Reading the interface of a minibinder and a HEAT repeat protein

The target is a HEAT repeat domain-containing protein from Scytonema sp. UIC 10036, and the sequence used here may be just one domain of it.

Target: MRAEVVQELARSFKDDPDTLTILKANTNADDWKVRVVALRELARGFKDDPDTFTILKDYAKCNDSNIQKVALRELARGFKNDPDILNILKACASSDDSKVQKAALRELARGFKIDIQKDKELLKEIRQL

The site lies on the target's helices, where many lysines and arginines sit beside hydrophobic side chains. The binder has 74 residues and presents two helices joined by an acidic loop.

Starting binder: PSLEEVLKAFRKTFMRIKMIEEMNRLGIDEEEEEEEDEEEEEKIEEEEDKKIDKIRDIAKKKYDKLYDKIMAKL

Here is the predicted structure of the unmutated complex.
């Protein structure tokens, strides 16, 4: 299924129960562009489905940096209040994959300023010991 | 935990915080409304990624200087 068809399905046929099933299936499509679109549209349009959060967390931990980047971004922006998200972003900010590292750092800098300030204060205390 | 494990954890936290401080100075820390134009958002991210690559070099140099100071006291 082409990426533009997946996007149109998600946006124009959201209320059709088959739409969600098709989106979930396409997060594992052969074409990485189809996977990215399916994951993004699932994250943005179907937050209330309990599988959405689980699928996003699983892809944030996979070995495909294109999909990991999308998962991290959508988790940070749509699921910010869950405590797992901060921990996932911090782990990915130390990734050997530069694309994953930068995606995690960007989301930490934009959306987690209070948590970053706490870490800055902790570093100052450690250096003074 | 061993000294090596402690230093690895410290390096990770130092690099994360130092890089975010530099990103803040360059304005890469603004929480903005989501961009509906994904092509434009990709262009913005590409420009930011170039800046972040330079920031990583700056942060690494600062860490190396700090590491040398720590090891000189041990």
């Amino acid at each position: 299924m082409r990426a533009e068809v997946v996007q149109e399905l998600a946006r124009s046929f959201k209320d059709d129960p088959d739409t969600l099933t098709i989106l979930k299936a396409n997060t594992n499509a052969d074409d990485w562009k189809v996977r990215v679109v399916a994951l993004r549209e699932l994250a943005r349009g179907f937050k209330d489905d309990p599988d959405t959060f689980t699928i996003l967390k699983d892809y944030a931990k996979c070995n495909d940096s294109n999909i990991q980047k999308v998962a991290l971004r959508e988790l940070a922006r749509g699921f910010k209040n869950d405590p797992d998200i901060l921990n996932i972003l911090k782990a990915c900010a130390s990734s050997d994959d530069s694309k994953v590292q930068k995606a995690a750092l960007r989301e930490l800098a934009r959306g987690f300023k209070i948590d970053i300030q706490k870490d800055k204060e902790l570093l100052k205390e450690i250096r003074q010991l | 935990p061993s000294l090596e494990e402690v230093l690895k954890a410290f390096r990770k936290t130092f690099m994360r915080i130092k890089m975010i401080e530099e990103m803040n100075r360059l304005g890469i820390d603004e929480e903005e409304e989501e961009e509906e134009d994904e092509e434009e958002e990709e262009k913005i991210e590409e420009e930011e990624d170039k800046k972040i690559d330079k920031i990583r070099d700056i942060a690494k140099k600062k860490y190396d200087k700090l590491y040398d100071k720590i090891m000189a006291k041990l």

All structures and outcomes below are computed predictions, and none has been tested experimentally.

At the start, the binder's first helix lies against target L105, L108, A109, I116 and L123, and its R16 forms a salt bridge with target D119. In the loop, binder D29 pairs with target K113. The second helix offers carboxylates to target R40, R44, K69, R73, R77, K102, R106 and R110. Each design adds binder mutations to the running best and is compared with it.

Design 1, I17V/E30K, is favored by the calculation. In the first helix, valine is one carbon smaller than isoleucine and keeps the contacts with target D119, K120 and L123. It gives up target I116, which binder R16 now touches. Loop position 30 only grazes target R110 with either charge. The helix may settle more comfortably with valine, but neither mutation is tested alone. Both are carried forward.

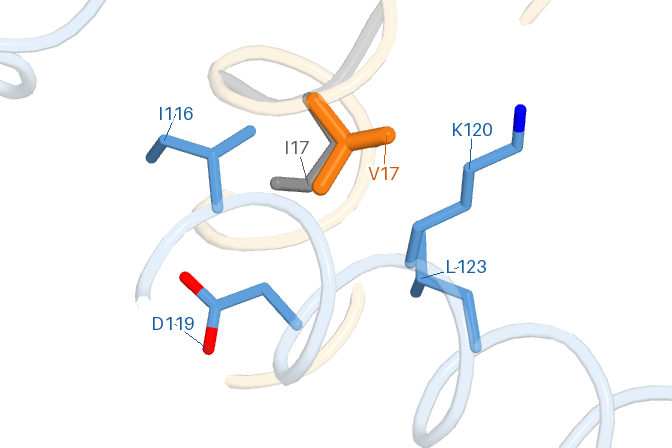
I17V beside target I116, D119, K120 and L123, with the old side chain gray, the new one orange and target residues blue. Dashes in these pictures mark polar contacts in a single prediction; some don't hold up in repeat predictions, and the text doesn't count them.

Design 2, D29E/E48Y/D53E, is strongly disfavored, and the calculation cannot place the binder reliably. In the running best, binder D29, E48 and D53 form salt bridges with target K113, with R106 and R110, and with K102, respectively. Two of the mutations keep the charge but add a carbon, which could misalign a pairing, while tyrosine removes the charge. With no trustworthy structure, the cause stays open.

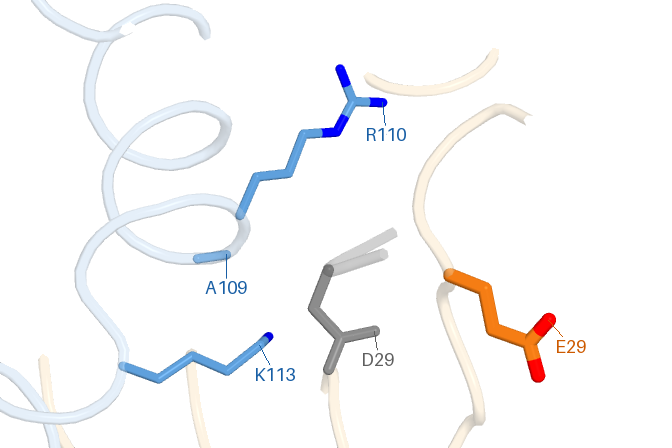
D29E laid onto the earlier design's pose, near target A109, R110 and K113.

The calculation strongly disfavors design 3, M19P/I20M/M23Q/E45Q, and again finds no dependable arrangement. Binder M19, I20 and M23 all cover target L105, and E45 pairs with target R73. Proline lacks the backbone NH that a helix needs for hydrogen bonding, so M19P is a plausible culprit, although the other mutations also alter contacting residues.

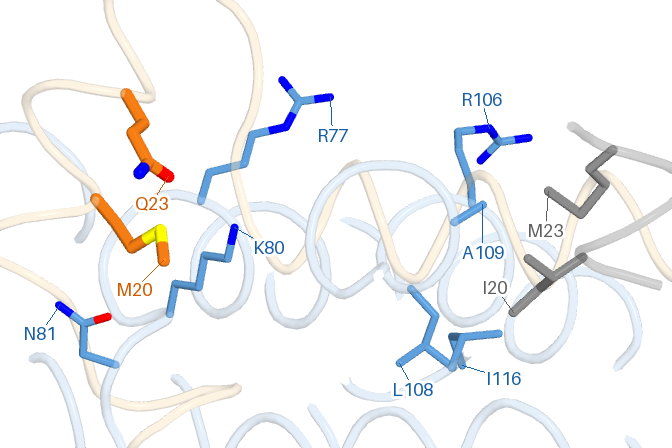
I20M and M23Q laid onto the earlier design's pose, with target R106, L108, A109 and I116 among the residues shown.

Design 4, E38W/E48Y, is disfavored by a wide margin. Both mutations replace a second-helix glutamate with an aromatic ring. W38 rests against target K33, V37 and R40, and Y48 against R106, but the former salt bridges to R40, R106 and R110 are gone. Binder D49 also loses its pairing with target R106. The rings apparently fail to make up for the lost charge pairs.

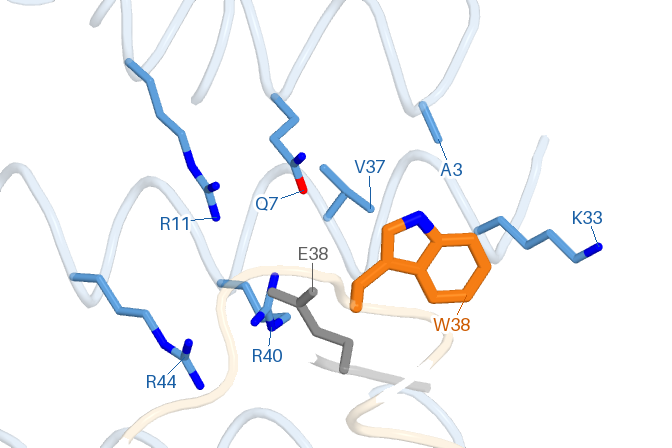
E38W with nearby target residues, including K33, V37, R40 and R44.

With K18E/I20V/N24I in the first helix, design 5 is favored by the calculation. Position 18 has no lasting contact before or after. V20 lets go of target L105 but keeps L108, A109 and I116. Where N24 only brushed target A109 and K113, isoleucine sits against both, and binder D29 also settles against K113. A likely reading is that the hydrophobic face now fits better, with isoleucine covering the carbon stem of the lysine, though the credit cannot be divided. All three mutations join the running best.

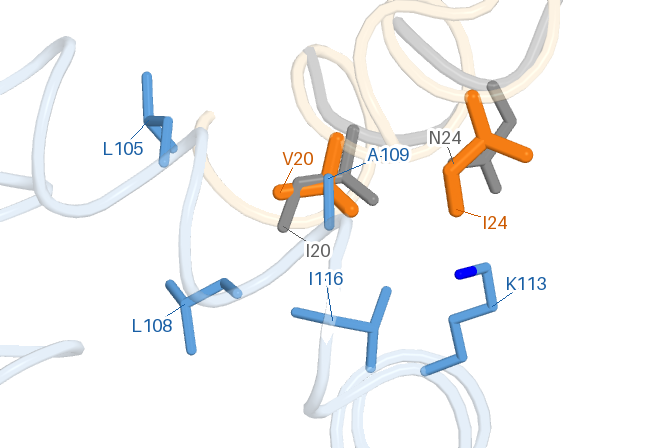
I20V and N24I among target L105, L108, A109, K113 and I116.

Design 6, T13E/I24Y/E45W, is heavily disfavored. Binder T13 lay against target D119 and L123, whereas glutamate puts a negative charge beside D119. Y24 retains the contacts of isoleucine, but binder V20 loses target L108. In the second helix, W45 still touches target R106 while giving up the salt bridges to K69 and R106. Repulsion, extra bulk and lost pairings could all contribute.

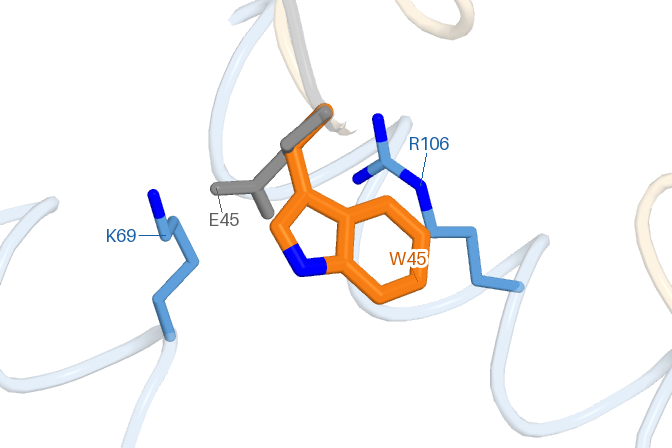
E45W beside target K69 and R106.

For design 7, E31T/D53H, the verdict is strongly unfavorable. Loop residue E31 paired with target R110, which threonine hardly reaches. D53 paired with target K102, and histidine makes no persistent contact. Binder E34 and E48 find new salt bridges, but the first helix loses contacts with target S94, L108 and K113. At least one of the two removed carboxylates probably helps hold the binder in position.

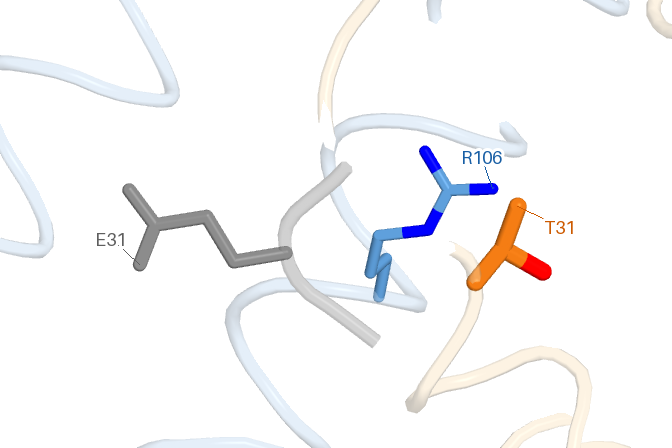
E31T near target R106, with the old binder laid onto the new pose.

Design 8, E35D/E48S, is neither favored nor disfavored. In the loop, D35 gains salt bridges with target R44 and R73 where glutamate had no regular partner. S48 trades a salt bridge with target R106 for a hydrogen bond. The effects may cancel, or both may be small, but position 48 evidently can do without its charge in this setting. The running best is unchanged.

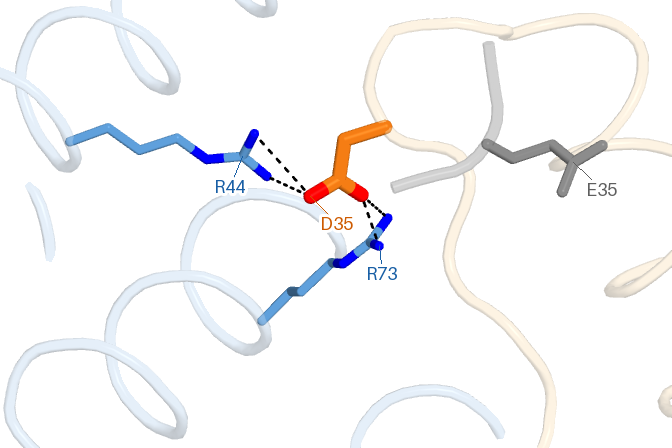
E35D with target R44 and R73, the old binder being laid onto the new pose.

The calculation comes down hard against design 9, V20I/D29Y/E48V/D49T. I20 regains target L105, but Y29 loses the salt bridge to K113. V48 and T49 both lose theirs to target R106, leaving valine against K102 and threonine only just reaching S98. The binder shifts, and its I24 leaves target K113. Stripping carboxylates from both the loop and the second helix plausibly costs more than the extra hydrophobic contact returns.

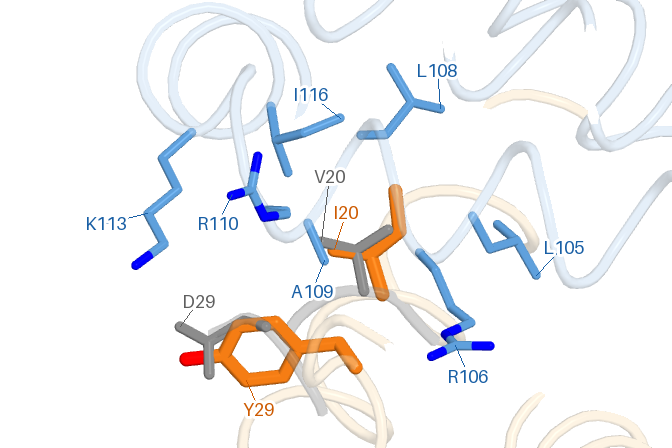
V20I and D29Y with target residues including L105, L108, A109, K113 and I116.

Design 10, F14W/V20W/E21W/E32Y, is also strongly disfavored. W14 makes fuller contact with target L123. W20 spreads across target K90, L108, F112, D115 and I116 and hydrogen bonds to the L108 backbone. W21 exchanges a salt bridge with target K120 for contact with I116, and Y32 leans on R110. Meanwhile binder T13 loses target D119, and R16 loses L108 and I116. The large rings seem to displace their neighbors, a reminder that a side chain can touch more of the target while the design gets worse.

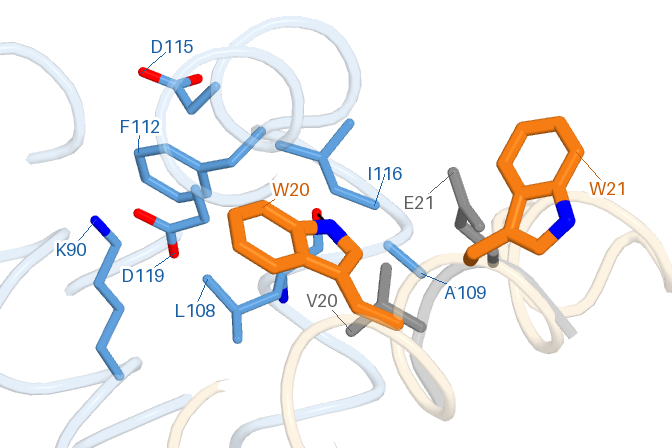
V20W and E21W with target residues including K90, L108, F112, D115 and I116.

R16K/M23G/I24P/D49E makes design 11, which is sharply disfavored and has no credible predicted placement. Binder R16 had paired with target D119 and lain against K90, L108 and I116. M23 and I24 had covered target L105, R106, A109 and K113, and D49 had paired with R106. Adjacent glycine and proline probably disrupt the first helix, so little can be concluded about the two mutations that conserve charge.

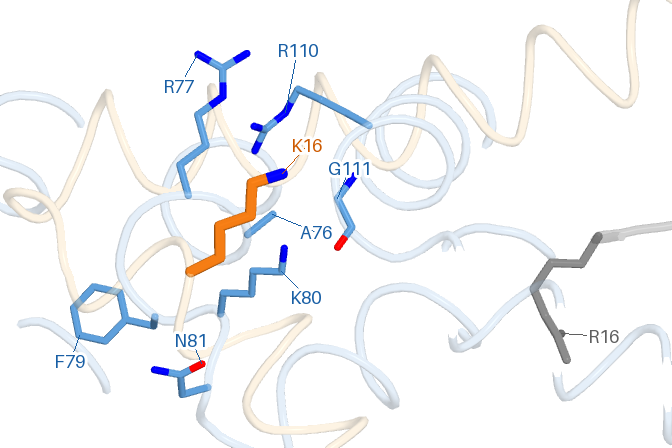
R16K laid onto the earlier design's pose, with target R77, F79, K80 and R110 among the residues drawn.

The calculation is indifferent to design 12, M19L/E21K. Leucine covers target L105 as methionine did. K21 loses the salt bridge with target K120 and scarcely meets it. That a charge reversal is tolerated suggests this pairing contributes little, as is common for exposed salt bridges. Neither mutation is kept.

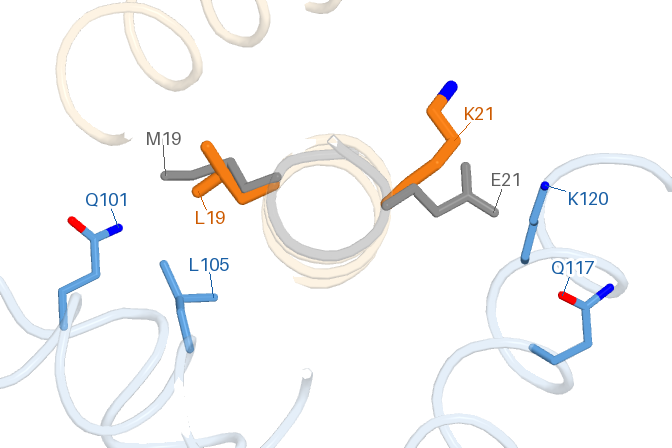
M19L and E21K near target Q101, L105, Q117 and K120.

Design 13, E31D/E32D, comes out about level with the running best and is not adopted. D31 preserves the salt bridge with target R110, and position 32 stays at the fringe of target R73. This part of the loop appears able to accommodate shorter acidic side chains.

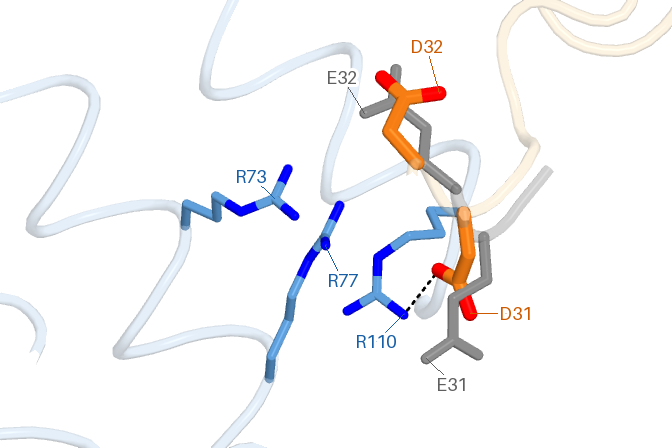
E31D and E32D near target R73, R77 and R110.

Design 14, F10L/F14N/E32D/E45S, is strongly disfavored, with the binder's position left uncertain. Binder F10 had covered target L123, I126 and R127, with F14 at the edge of L123, and E45 had paired with K69 and R106. Since E32D was tolerated in design 13, suspicion falls on the loss of the phenylalanine rings or on a serine too short to replace E45.

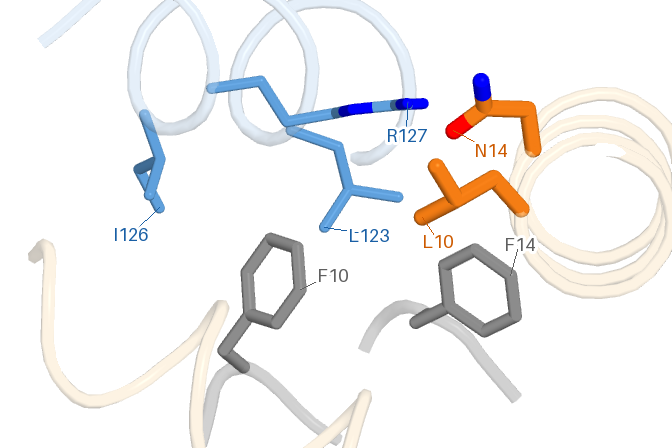
F10L and F14N laid onto the earlier design's pose, beside target L123, I126 and R127.

Design 15, V6I/I28L/E33D/K60E, makes no appreciable difference to the calculation. Binder positions 6, 33 and 60 have no consistent target contact in either form, and loop position 28 loses only a glancing one with target A109. This fits changes at or beyond the rim of the interface, and none is retained.

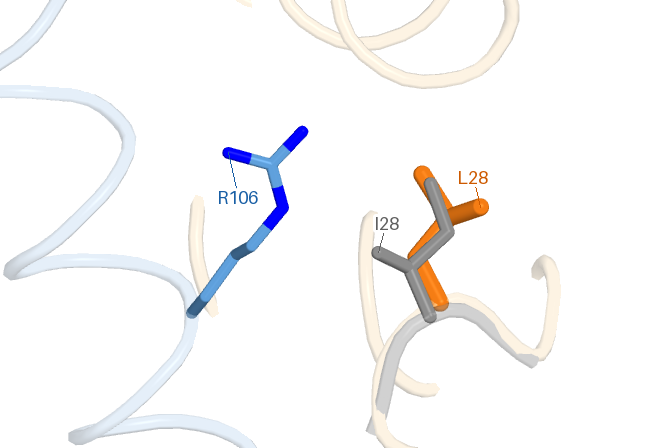
I28L shown with target R106.

The calculation strongly disfavors design 16, V20I/D29Y/E48K. As in design 9, I20 reaches target L105 while Y29 loses K113. Lysine at 48 brings a positive charge to a positive surface and no longer engages target R106. Isoleucine at 20 was present in earlier running bests, so the changes at 29 and 48 are the likelier causes, though neither is isolated.

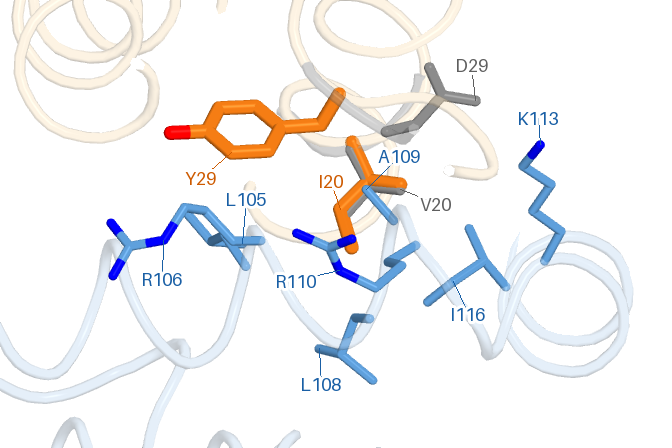
V20I and D29Y near target L105, A109, R110, K113 and I116.

Design 17, E41I/E45Q/D49N/R56D, alters the second helix and is favored by the calculation. I41 gives up a salt bridge with target R73. Q45 and N49 replace salt bridges with hydrogen bonds to target K69 and R106, respectively, and still lie against R106 and K102. R56D loses a hydrogen bond to target Q101 but removes a positive charge next to K102. In the loop, binder E32 gains a salt bridge with target R110, and D29 and E36 gain hydrogen bonds involving backbone with R110 and R40.

The amides preserve the shapes of the acids they replace, so relief of repulsion and a better seated loop may tip the balance. E45Q was also in design 3, which shows how little a group's outcome says about one member. All four mutations are carried forward.

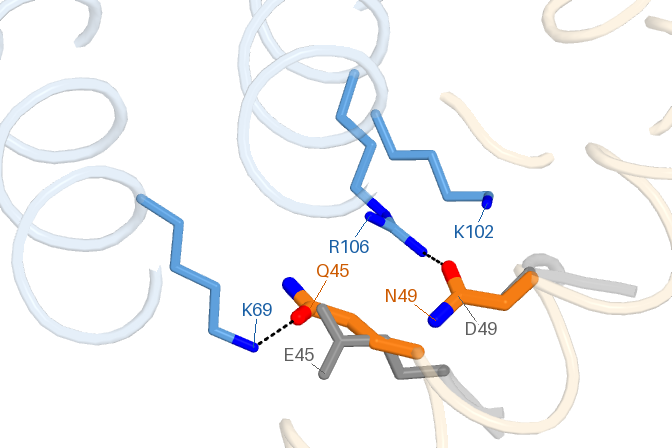
E45Q and D49N with target K69, K102 and R106.

Design 18, V17M/E21D, is disfavored by the calculation. M17 keeps target K120 and L123 but loses I116 and D119, which valine touches in the running best. D21 retains the salt bridge with K120 without lying along its side chain. Binder F10 and L66 also lose target R127. Because position 21 tolerated lysine, a poorer fit of methionine is the more likely explanation.

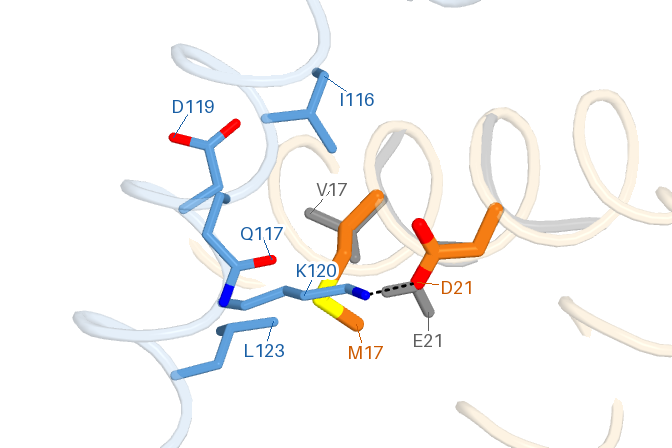
V17M and E21D among target I116, Q117, D119, K120 and L123.

Design 19, D29S/E38M/D53P, is strongly disfavored and yields no reliable model of the complex. It removes the carboxylates that paired with target K113, with R40 and R73, and with K102. It also puts proline in the second helix. Any of these changes could be responsible.

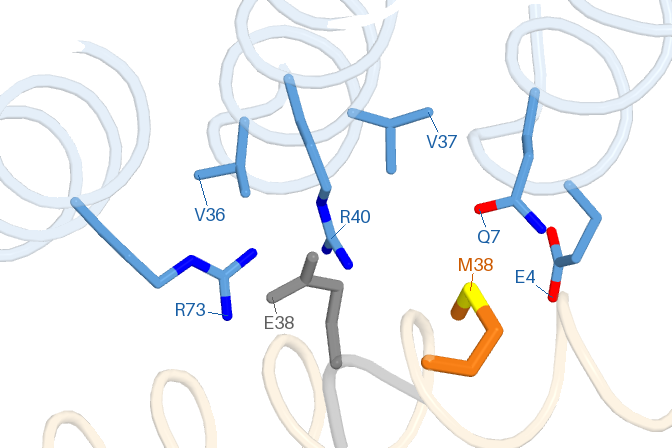
E38M near target V36, V37, R40 and R73.

The best design overall is design 17, which carries I17V/K18E/I20V/N24I/E30K/E41I/E45Q/D49N/R56D. The calculation favors it greatly over the start and predicts its interface with confidence.

Final binder: PSLEEVLKAFRKTFMRVEMVEEMIRLGIDKEEEEEEDEEEIEKIQEEENKKIDKIDDIAKKKYDKLYDKIMAKL

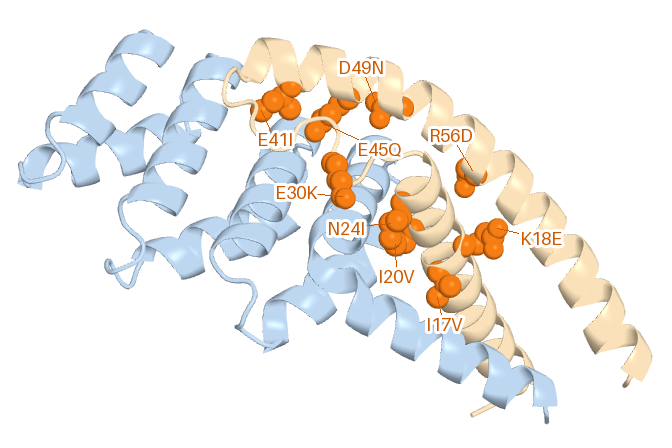
The final complex, with the target pale blue, the binder pale orange and the side chains that differ from the start as orange spheres.

For this target, the predictions favor an intact first helix with a closely fitting hydrophobic face. Binder F10 covers target L123 and I126, compact V17 and V20 meet I116 and its neighbors, and I24 lies against A109 and K113. Methionine or leucine at 19 covers target L105, alongside M23. Binder R16 pairs with target D119, and T13 sits beside it without adding a like charge.

Along the loop and second helix, the predictions favor acidic or hydrogen-bonding partners for the target's lysines and arginines. Binder D29 pairs with target K113, E38 with R40 and R73, and D53 with K102. Every design that changes one of these is strongly disfavored, though always together with other mutations. Amides suit positions 45 and 49, position 48 accepts glutamate or serine, and aspartate is preferred to arginine at 56 as part of the favored group. The designs to avoid, by these predictions, put proline in a helix, crowd the interface with large rings, or remove carboxylates facing the target without leaving a polar contact in their place.